Our target was a protein from Halarsenatibacteraceae, annotated as a predicted DNA-binding protein with a PD1-like DNA-binding motif. Its site was largely acidic: glutamate-rich loops and strands lay beside a helix that offered a small hydrophobic patch of leucine and methionine.

The target sequence: MEYTQVERGRIYALRLEEGDELPETIEELAKMENISSALVLFLGGAEKGSQVVAGPESIEDSKIEPEVKKLPEISEAAGFGTIFPDEDDEPVLHLHAAFGHGEETITGCTRRGVPIWLTGEVIIMELLNHSASRQPDEESGFDLLNIH

We began with an 89-residue minibinder: HGDPGLDKKYLAIIKEMRGKKNAVFNGYRAKQAPLDKQMDAAKGKGDKKQQARVEAAQEAATQENWKEMKALRLVQLEAAFQLRQNRAN

The predicted pose of the binder on its target:
């Protein structure tokens, strides 16, 4: 485990609407407001056909194959994530949410795109931490958080 | 304390962009509805070739919609940012 202390910055409340999507709309706002790092809380509706990245389908031979599921129905969603800059200092949101319809729930990452159904509510809490960034890790094939 | 005339201008842009985004999204939903039915039929028959063709059409419609949507969303975001800046003065 590695860690660092961060400080609170600005706090934003926003309402998402139809035409908005996760994570792109929040990343666009972060660029506009010069937010490099943040905690993000989300609740709202997700459109049918939204792409949710679930856990790996296979990890054989150290190869990680993510499973992408499309929401079969309009879903109620709640989730949270973090923004940290990538190697190009662009803000990148990793947001995971649970998507419920009826008695079914699909949980996963929103990085493939989740269009908003009807409305969403988001709180963004800026984190002031100049040392934290996401860096490519060749072994895993993921961008991992570097806090040093 | 911002300029009320600029507030009104930026609120009008937000409203206009919302209307345009709604129109684009309604067109997308209308395009996706028959594709969903075709996918259900192809899955019911076990027709893997048809499933692949419908999936490609679904993806194409999705990309076209969100390209147009992104352009409108960015104009709306700029207006929202200017509104916040004006009210902060």
């Amino acid at each position: 485990m590695e860690y660092t202390q961060v400080e609170r910055g600005r706090i934003y409340a926003l309402r998402l609407e139809e035409g908005d999507e996760l994570p792109e709309t929040i990343e666009e706002l972060a660029k506009m407001e010069n937010i490099s790092s943040a905690l993000v809380l989300f609740l709202g509706g997700a459109e049918k056909g939204s792409q949710v990245v679930a856990g790996p389908e296979s990890i054989e031979d150290s190869k990680i194959e993510p499973e992408v599921k499309k929401l079969p129905e309009i879903s109620e969603a709640a989730g949270f994530g973090t923004i940290f800059p990538d190697e190009d200092d662009e803000p990148v949101l990793h947001l995971h949410a649970a998507f419920g319809h009826g008695e079914e729930t699909i949980t996963g990452c929103t990085r493939r795109g989740v269009p908003i159904w009807l409305t969403g509510e988001v709180i963004i809490m800026e984190l002031l931490n100049h040392s934290a960034s996401r860096q490519p890790d060749e072994e895993s094939g993921f961008d991992l958080l570097n806090i040093h | 304390h911002g300029d009320p005339g600029l507030d009104k201008k930026y609120l009008a842009i937000i409203k206009e962009m919302r209307g345009k985004k709604n129109a684009v999204f309604n067109g997308y939903r209308a395009k996706q509805a028959p594709l969903d039915k075709q996918m259900d039929a192809a899955k019911g028959k076990g027709d893997k070739k048809q499933q692949a063709r419908v999936e490609a059409a679904q993806e194409a419609a999705t990309q076209e919609n969100w390209k147009e949507m992104k352009a409108l969303r960015l104009v709306q975001l700029e207006a929202a940012f200017q509104l916040r800046q004006n009210r902060a003065n």

The binder's first helix faced target Glu17, Glu18 and Glu47, while its second ran past target Glu21 toward Leu29 and Met32. Nothing here was measured: all structures and binding effects were computational predictions. Each mutant was built on, and compared with, the best binder so far, the current lead.

## Mutant 1: K21L and E78D

Binder Lys21 formed salt bridges with target Glu17 and Asp20, while binder Glu78 rested against target Met32. Changing them to leucine and aspartate was predicted to be very harmful. The new side chains only grazed the target. Losing a positive charge among acids was the likely cause, although the mutations were not separated.

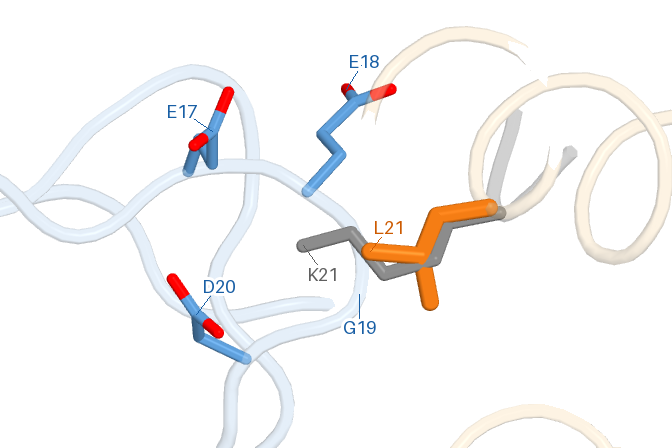
K21L near target Glu17 and Asp20, with the old side chain gray, the new one orange and target residues blue. These views use one predicted model apiece and draw its polar contacts as dashes; only those that persist from model to model count as bonds in the text.

## Mutant 2: N22L and F81V

Binder Asn22 brushed target Glu18, and Phe81, late in the binder's second helix, lay against target Met32 and Glu33. This pair was predicted to be helpful, and it became the current lead. Leu22 still only brushed the target, and Val81 kept the ring's partners. Elsewhere, binder Phe25 gained target Pro115, and binder Gln58 hydrogen-bonded to target Lys70, though binder Trp66 lost packing. Perhaps the smaller valine let the helices settle differently, but either mutation could have been responsible.

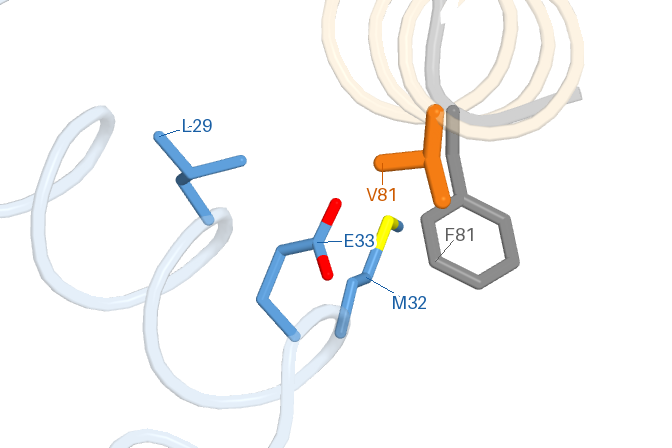
F81V beside target Leu29, Met32 and Glu33.

## Mutant 3: F25L and R29L

On the binder's first helix, Phe25 touched target Glu18, Glu47 and Pro115, and Arg29 formed salt bridges with those same glutamates. Leucine at both positions was predicted to be harmful. Leu25 hardly reached the target, and Leu29 made no lasting contact, suggesting that this surface needed the ring's breadth, the arginine's charge, or both.

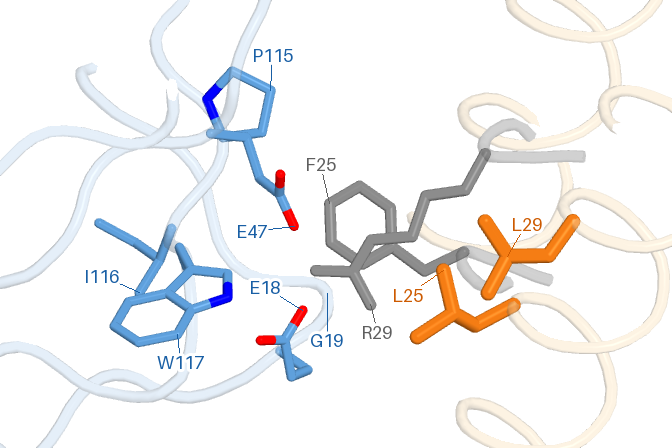
F25L and R29L with target Glu18, Glu47 and Pro115.

## Mutant 4: K70Y and L77Y

On the second helix, the binder's Lys70 paired with target Glu24, and its Leu77 nestled among target Glu28, Leu29 and Met32. The tyrosines were predicted to be strongly harmful. Tyr70 leaned on target Glu28, while Tyr77 hydrogen-bonded to target Thr25 and Glu28 but left Leu29 and Met32. The new polar contacts probably could not replace that hydrophobic packing.

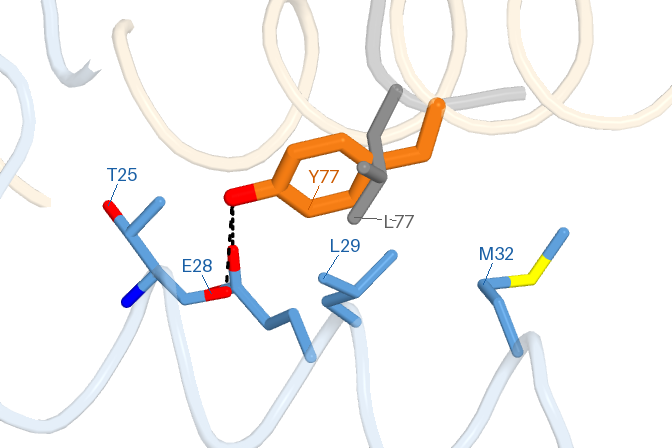
L77Y among target Thr25, Glu28, Leu29 and Met32.

## Mutant 5: K21R and Q58N

Binder Lys21 bridged target Glu17 and Asp20, and binder Gln58 hydrogen-bonded to target Lys70. The prediction for these chemically similar replacements was very harmful. Arg21 kept the salt bridges, but the shorter Asn58 lost its partner, and binder Phe25 came away from target Glu47 and Pro115. Length and shape apparently mattered even with charge preserved.

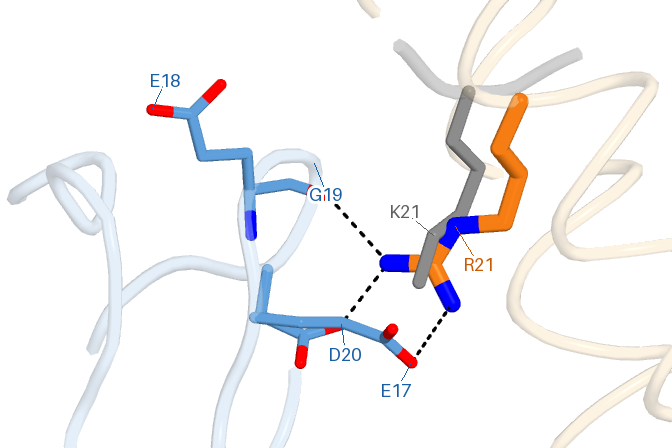
K21R facing target Glu17, Glu18 and Asp20.

## Mutant 6: R73Y and L74H

Binder Arg73 made salt bridges with target Glu21, Glu24 and Glu28, plus hydrogen bonds to Gly19 and Thr25. Its neighbor Leu74 touched target Glu28 and Met32. Replacing both was predicted to be harmless, but without a gain the current lead stayed. Tyr73 rested on target Thr25, and His74 hydrogen-bonded to target Glu28. These contacts, with fresh packing by the first helix, may have offset the lost network.

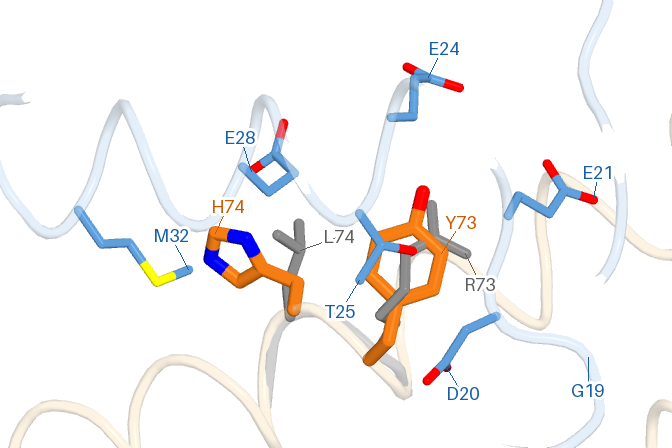
R73Y and L74H around target Glu21, Glu24, Thr25 and Glu28.

## Mutant 7: R18Q and L77Q

Binder Arg18 paired with target Glu17, close to the like charge of target Arg15, while binder Leu77 covered the hydrophobic patch. Glutamines here were predicted to be severely harmful. Gln18 traded the salt bridge for a hydrogen bond; Gln77 kept the leucine's neighbors and bonded to the backbone of target Thr25. The cost plausibly came from the lost charge, or from pressing a polar amide against hydrophobic side chains.

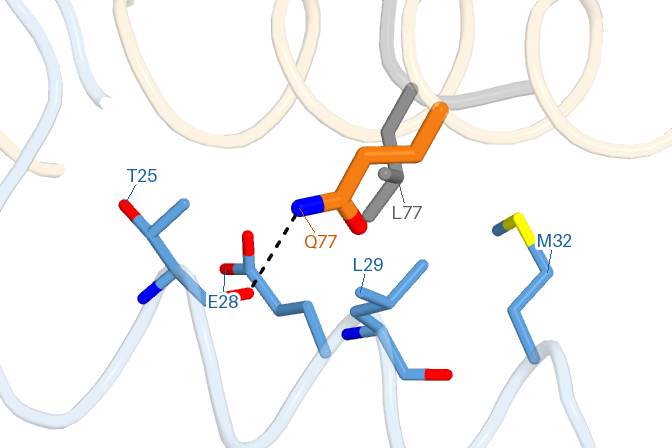
L77Q beside target Thr25, Leu29 and Met32.

## Mutant 8: F25N and Q76T

Binder Phe25 lay across target Glu18, Glu47 and Pro115, and binder Gln76 hydrogen-bonded to target Glu17. This mutant was predicted to be very harmful. Asn25 offered only a hydrogen bond to target Glu18, and Thr76 scarcely reached target Glu17. Both replacements seemed too small to do their predecessors' work.

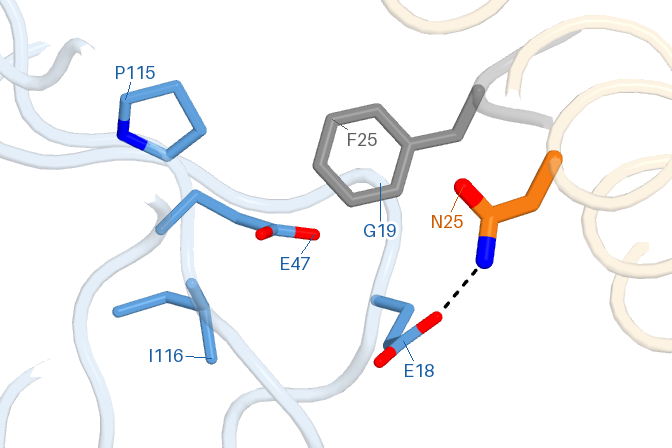
F25N near target Glu18, Glu47 and Pro115.

## Mutant 9: R29M and W66K

Binder Arg29 bridged target Glu18 and Glu47, whereas binder Trp66 only skimmed target Glu21. Together, the mutations were predicted to be harmful. Lys66 remained peripheral, Met29 found no stable partner, and binder Phe25 also lost target Glu18 and Glu47. The arginine's charge may have helped hold that stretch of helix in place.

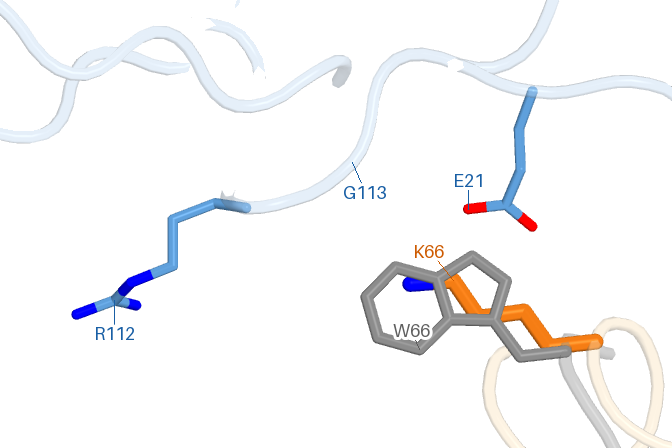
W66K with target Glu21, Arg112 and Gly113.

## Mutant 10: L77M and R84T

Binder Leu77 sat on the hydrophobic patch, and binder Arg84 touched target Tyr12 and paired with target Glu33. These mutations were predicted to be harmless, and the current lead stood. Met77 retained the patch and added target Thr25, while Thr84 lost contact. Flexible, nonpolar methionine seemed a fair substitute, and the outlying salt bridge was perhaps dispensable or compensated.

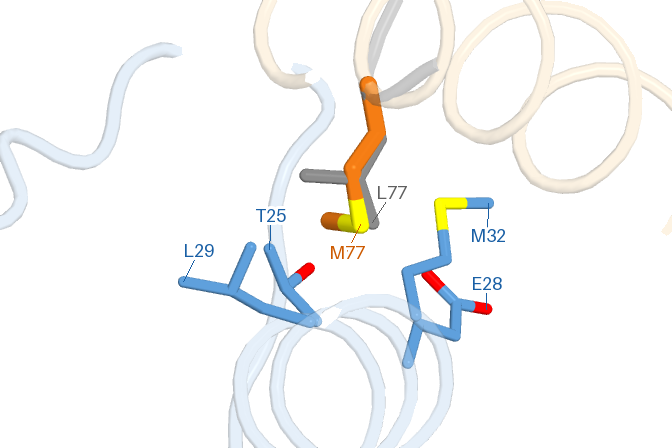
L77M among target Thr25, Glu28, Leu29 and Met32.

## Mutant 11: W66F and E78Y

On the binder's second helix, Trp66 grazed target Glu21, and Glu78 now only grazed target Met32. The combination was predicted to be helpful and was carried forward as the current lead. Phe66 settled against target Glu21 and Gly113, while Tyr78 stayed marginal. The smaller ring at position 66 may have fitted better, though removing a negative charge near an acidic target could also have contributed.

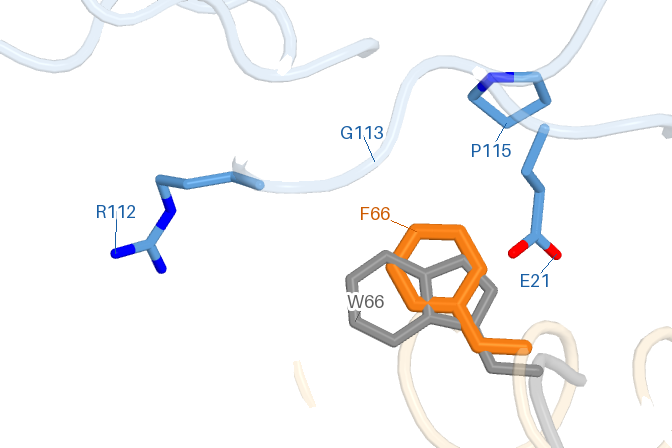
W66F near target Glu21, Gly113 and Pro115.

## Mutant 12: D36L and K70N

In this lead, binder Asp36 formed a salt bridge with target Lys48, and binder Lys70 lightly touched target Glu28. Mutating both was predicted to be highly harmful. Leu36 lay against target Lys48 and Gly49 without pairing charges, Asn70 had no persistent contact, and binder Glu59 lost its hydrogen bond to target Gln51. The missing salt bridge was one likely contributor.

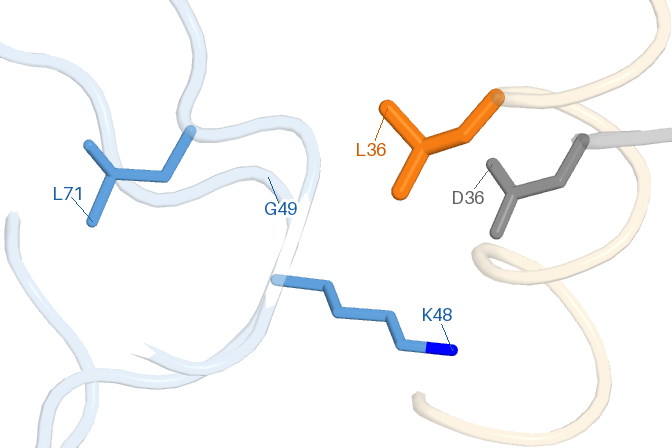
D36L beside target Lys48, Gly49 and Leu71.

## Mutant 13: R29H and V81I

Binder Arg29 still held target Glu18 and Glu47, and binder Val81 met target Met32 and Glu33. Here the predicted effect was very harmful. Ile81 added target Leu29, but His29 lost the salt bridges, and binder Phe25 slipped from target Gly19 and Pro115. Histidine, shorter and mostly neutral, probably could not stand in for arginine, although a cost from isoleucine was not excluded.

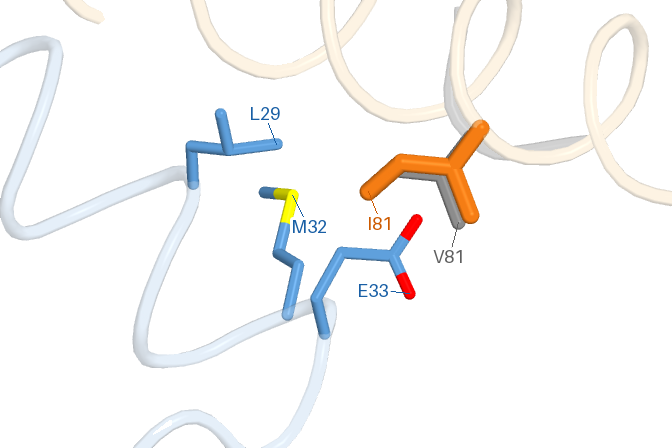
V81I with target Leu29, Met32 and Glu33.

## Mutant 14: E59P and L77R

Binder Glu59 hydrogen-bonded to target Gln51, and binder Leu77 contacted target Glu28, Leu29 and Met32. The pair was predicted to be severely harmful. No reliable bound arrangement emerged, so there were no contacts to interpret. Proline could have disrupted the second helix, and arginine would have brought charge onto the hydrophobic patch.

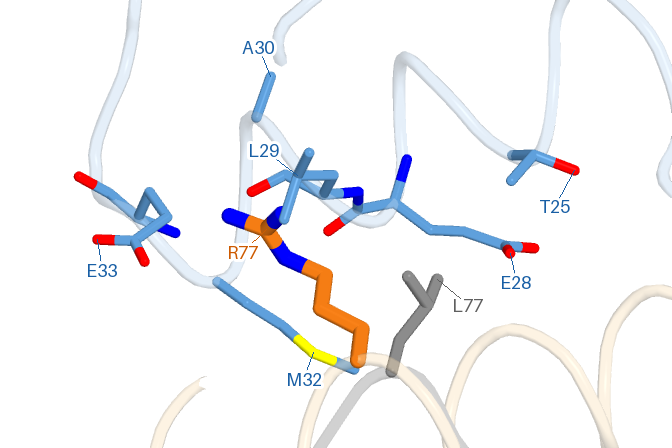
L77R, laid onto the earlier design's pose, near target Glu28, Leu29 and Met32.

## Mutant 15: D36P and E55A

Binder Asp36 paired with target Lys48, while binder Glu55 just reached target Lys70. This mutant was predicted to be harmful. Neither new residue kept a dependable contact. That again suggested a role for the salt bridge, though proline might also have strained the first helix.

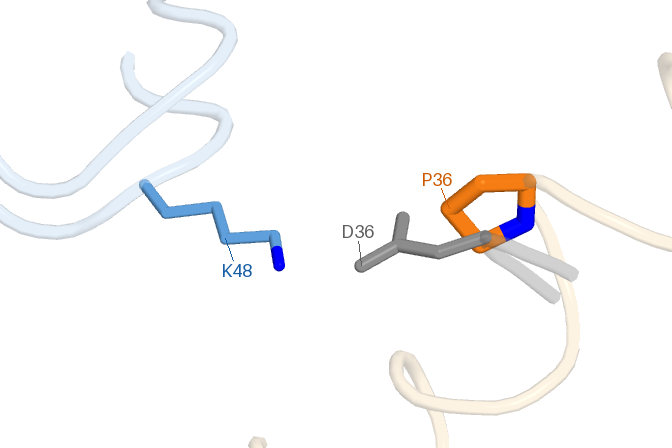
D36P opposite target Lys48.

## Mutant 16: L77R and V81H

Between them, binder Leu77 and Val81 covered target Glu28, Leu29, Met32 and Glu33. Arginine and histidine were predicted to be very harmful, and the binder could not be placed with confidence. Both mutants carrying L77R had ended this way, suggesting that the patch resisted a charge despite the surrounding glutamates.

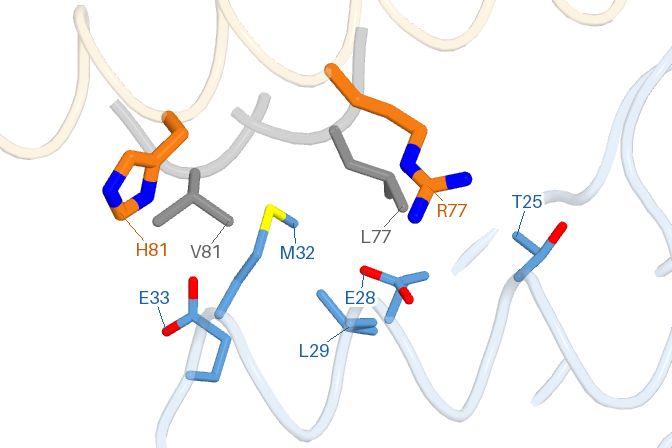
L77R and V81H with target Glu28, Leu29, Met32 and Glu33.

## Mutant 17: P34A and F66Q

Binder Pro34 had no regular target partner, and binder Phe66 rested on target Glu21 and Gly113. The mutations were predicted to be harmless, leaving the current lead in place. Ala34 stayed out of contact, while Gln66 kept target Glu21 and hydrogen-bonded to the backbone of target Arg112, perhaps making up for the lost ring.

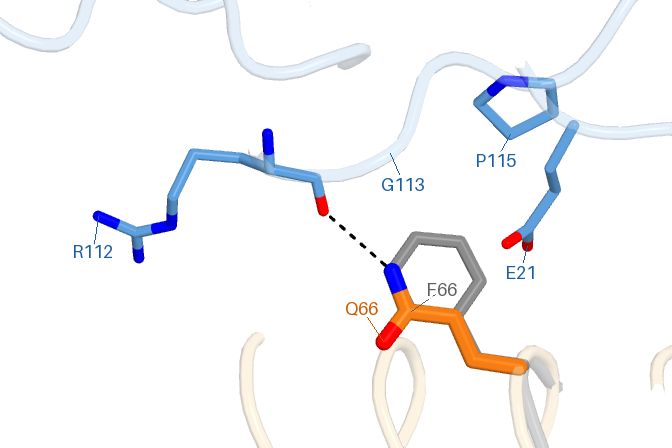
F66Q near target Glu21, Arg112 and Gly113.

## What the predictions favored

The best design overall was mutant 11, carrying N22L, W66F, E78Y and F81V. It was predicted to be far better than the start, with a confidently modelled interface.

Its sequence: HGDPGLDKKYLAIIKEMRGKKLAVFNGYRAKQAPLDKQMDAAKGKGDKKQQARVEAAQEAATQENFKEMKALRLVQLYAAVQLRQNRAN

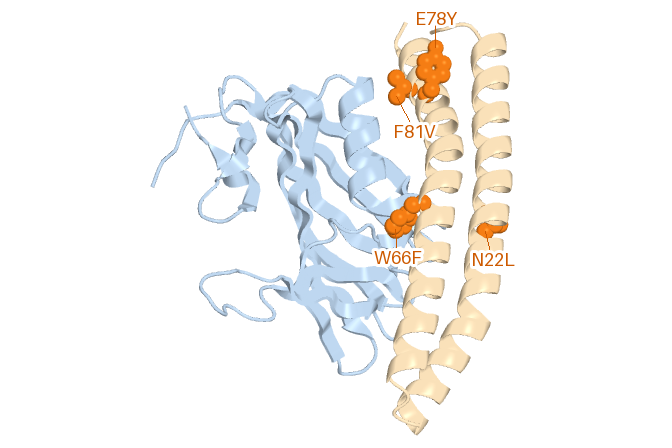
The final complex, with the target pale blue, the binder pale orange and side chains that differ from the start as orange spheres.

So what did this target want? Since mutations came in pairs, the lessons for single positions remained inferences. On the binder's first helix, the predictions favored positive Arg18, Lys21 and Arg29 facing the target's acids, aromatic Phe25 reaching target Pro115, and negative Asp36 opposite target Lys48.

On the binder's second helix, they favored leucine or methionine at position 77 over target Leu29 and Met32, with compact Val81 alongside and hydrogen bonds from Gln58, Glu59 and Gln76. Binder position 66 accepted phenylalanine or glutamine, and binder Arg73 and Arg84 appeared replaceable despite their salt bridges.

The predictions argued against removing the first helix's paired charges, shrinking its aromatic ring, or putting proline at helical contact positions. They also consistently disfavored mutants with a charged, polar or bulky aromatic side chain at binder position 77, over the target's hydrophobic patch.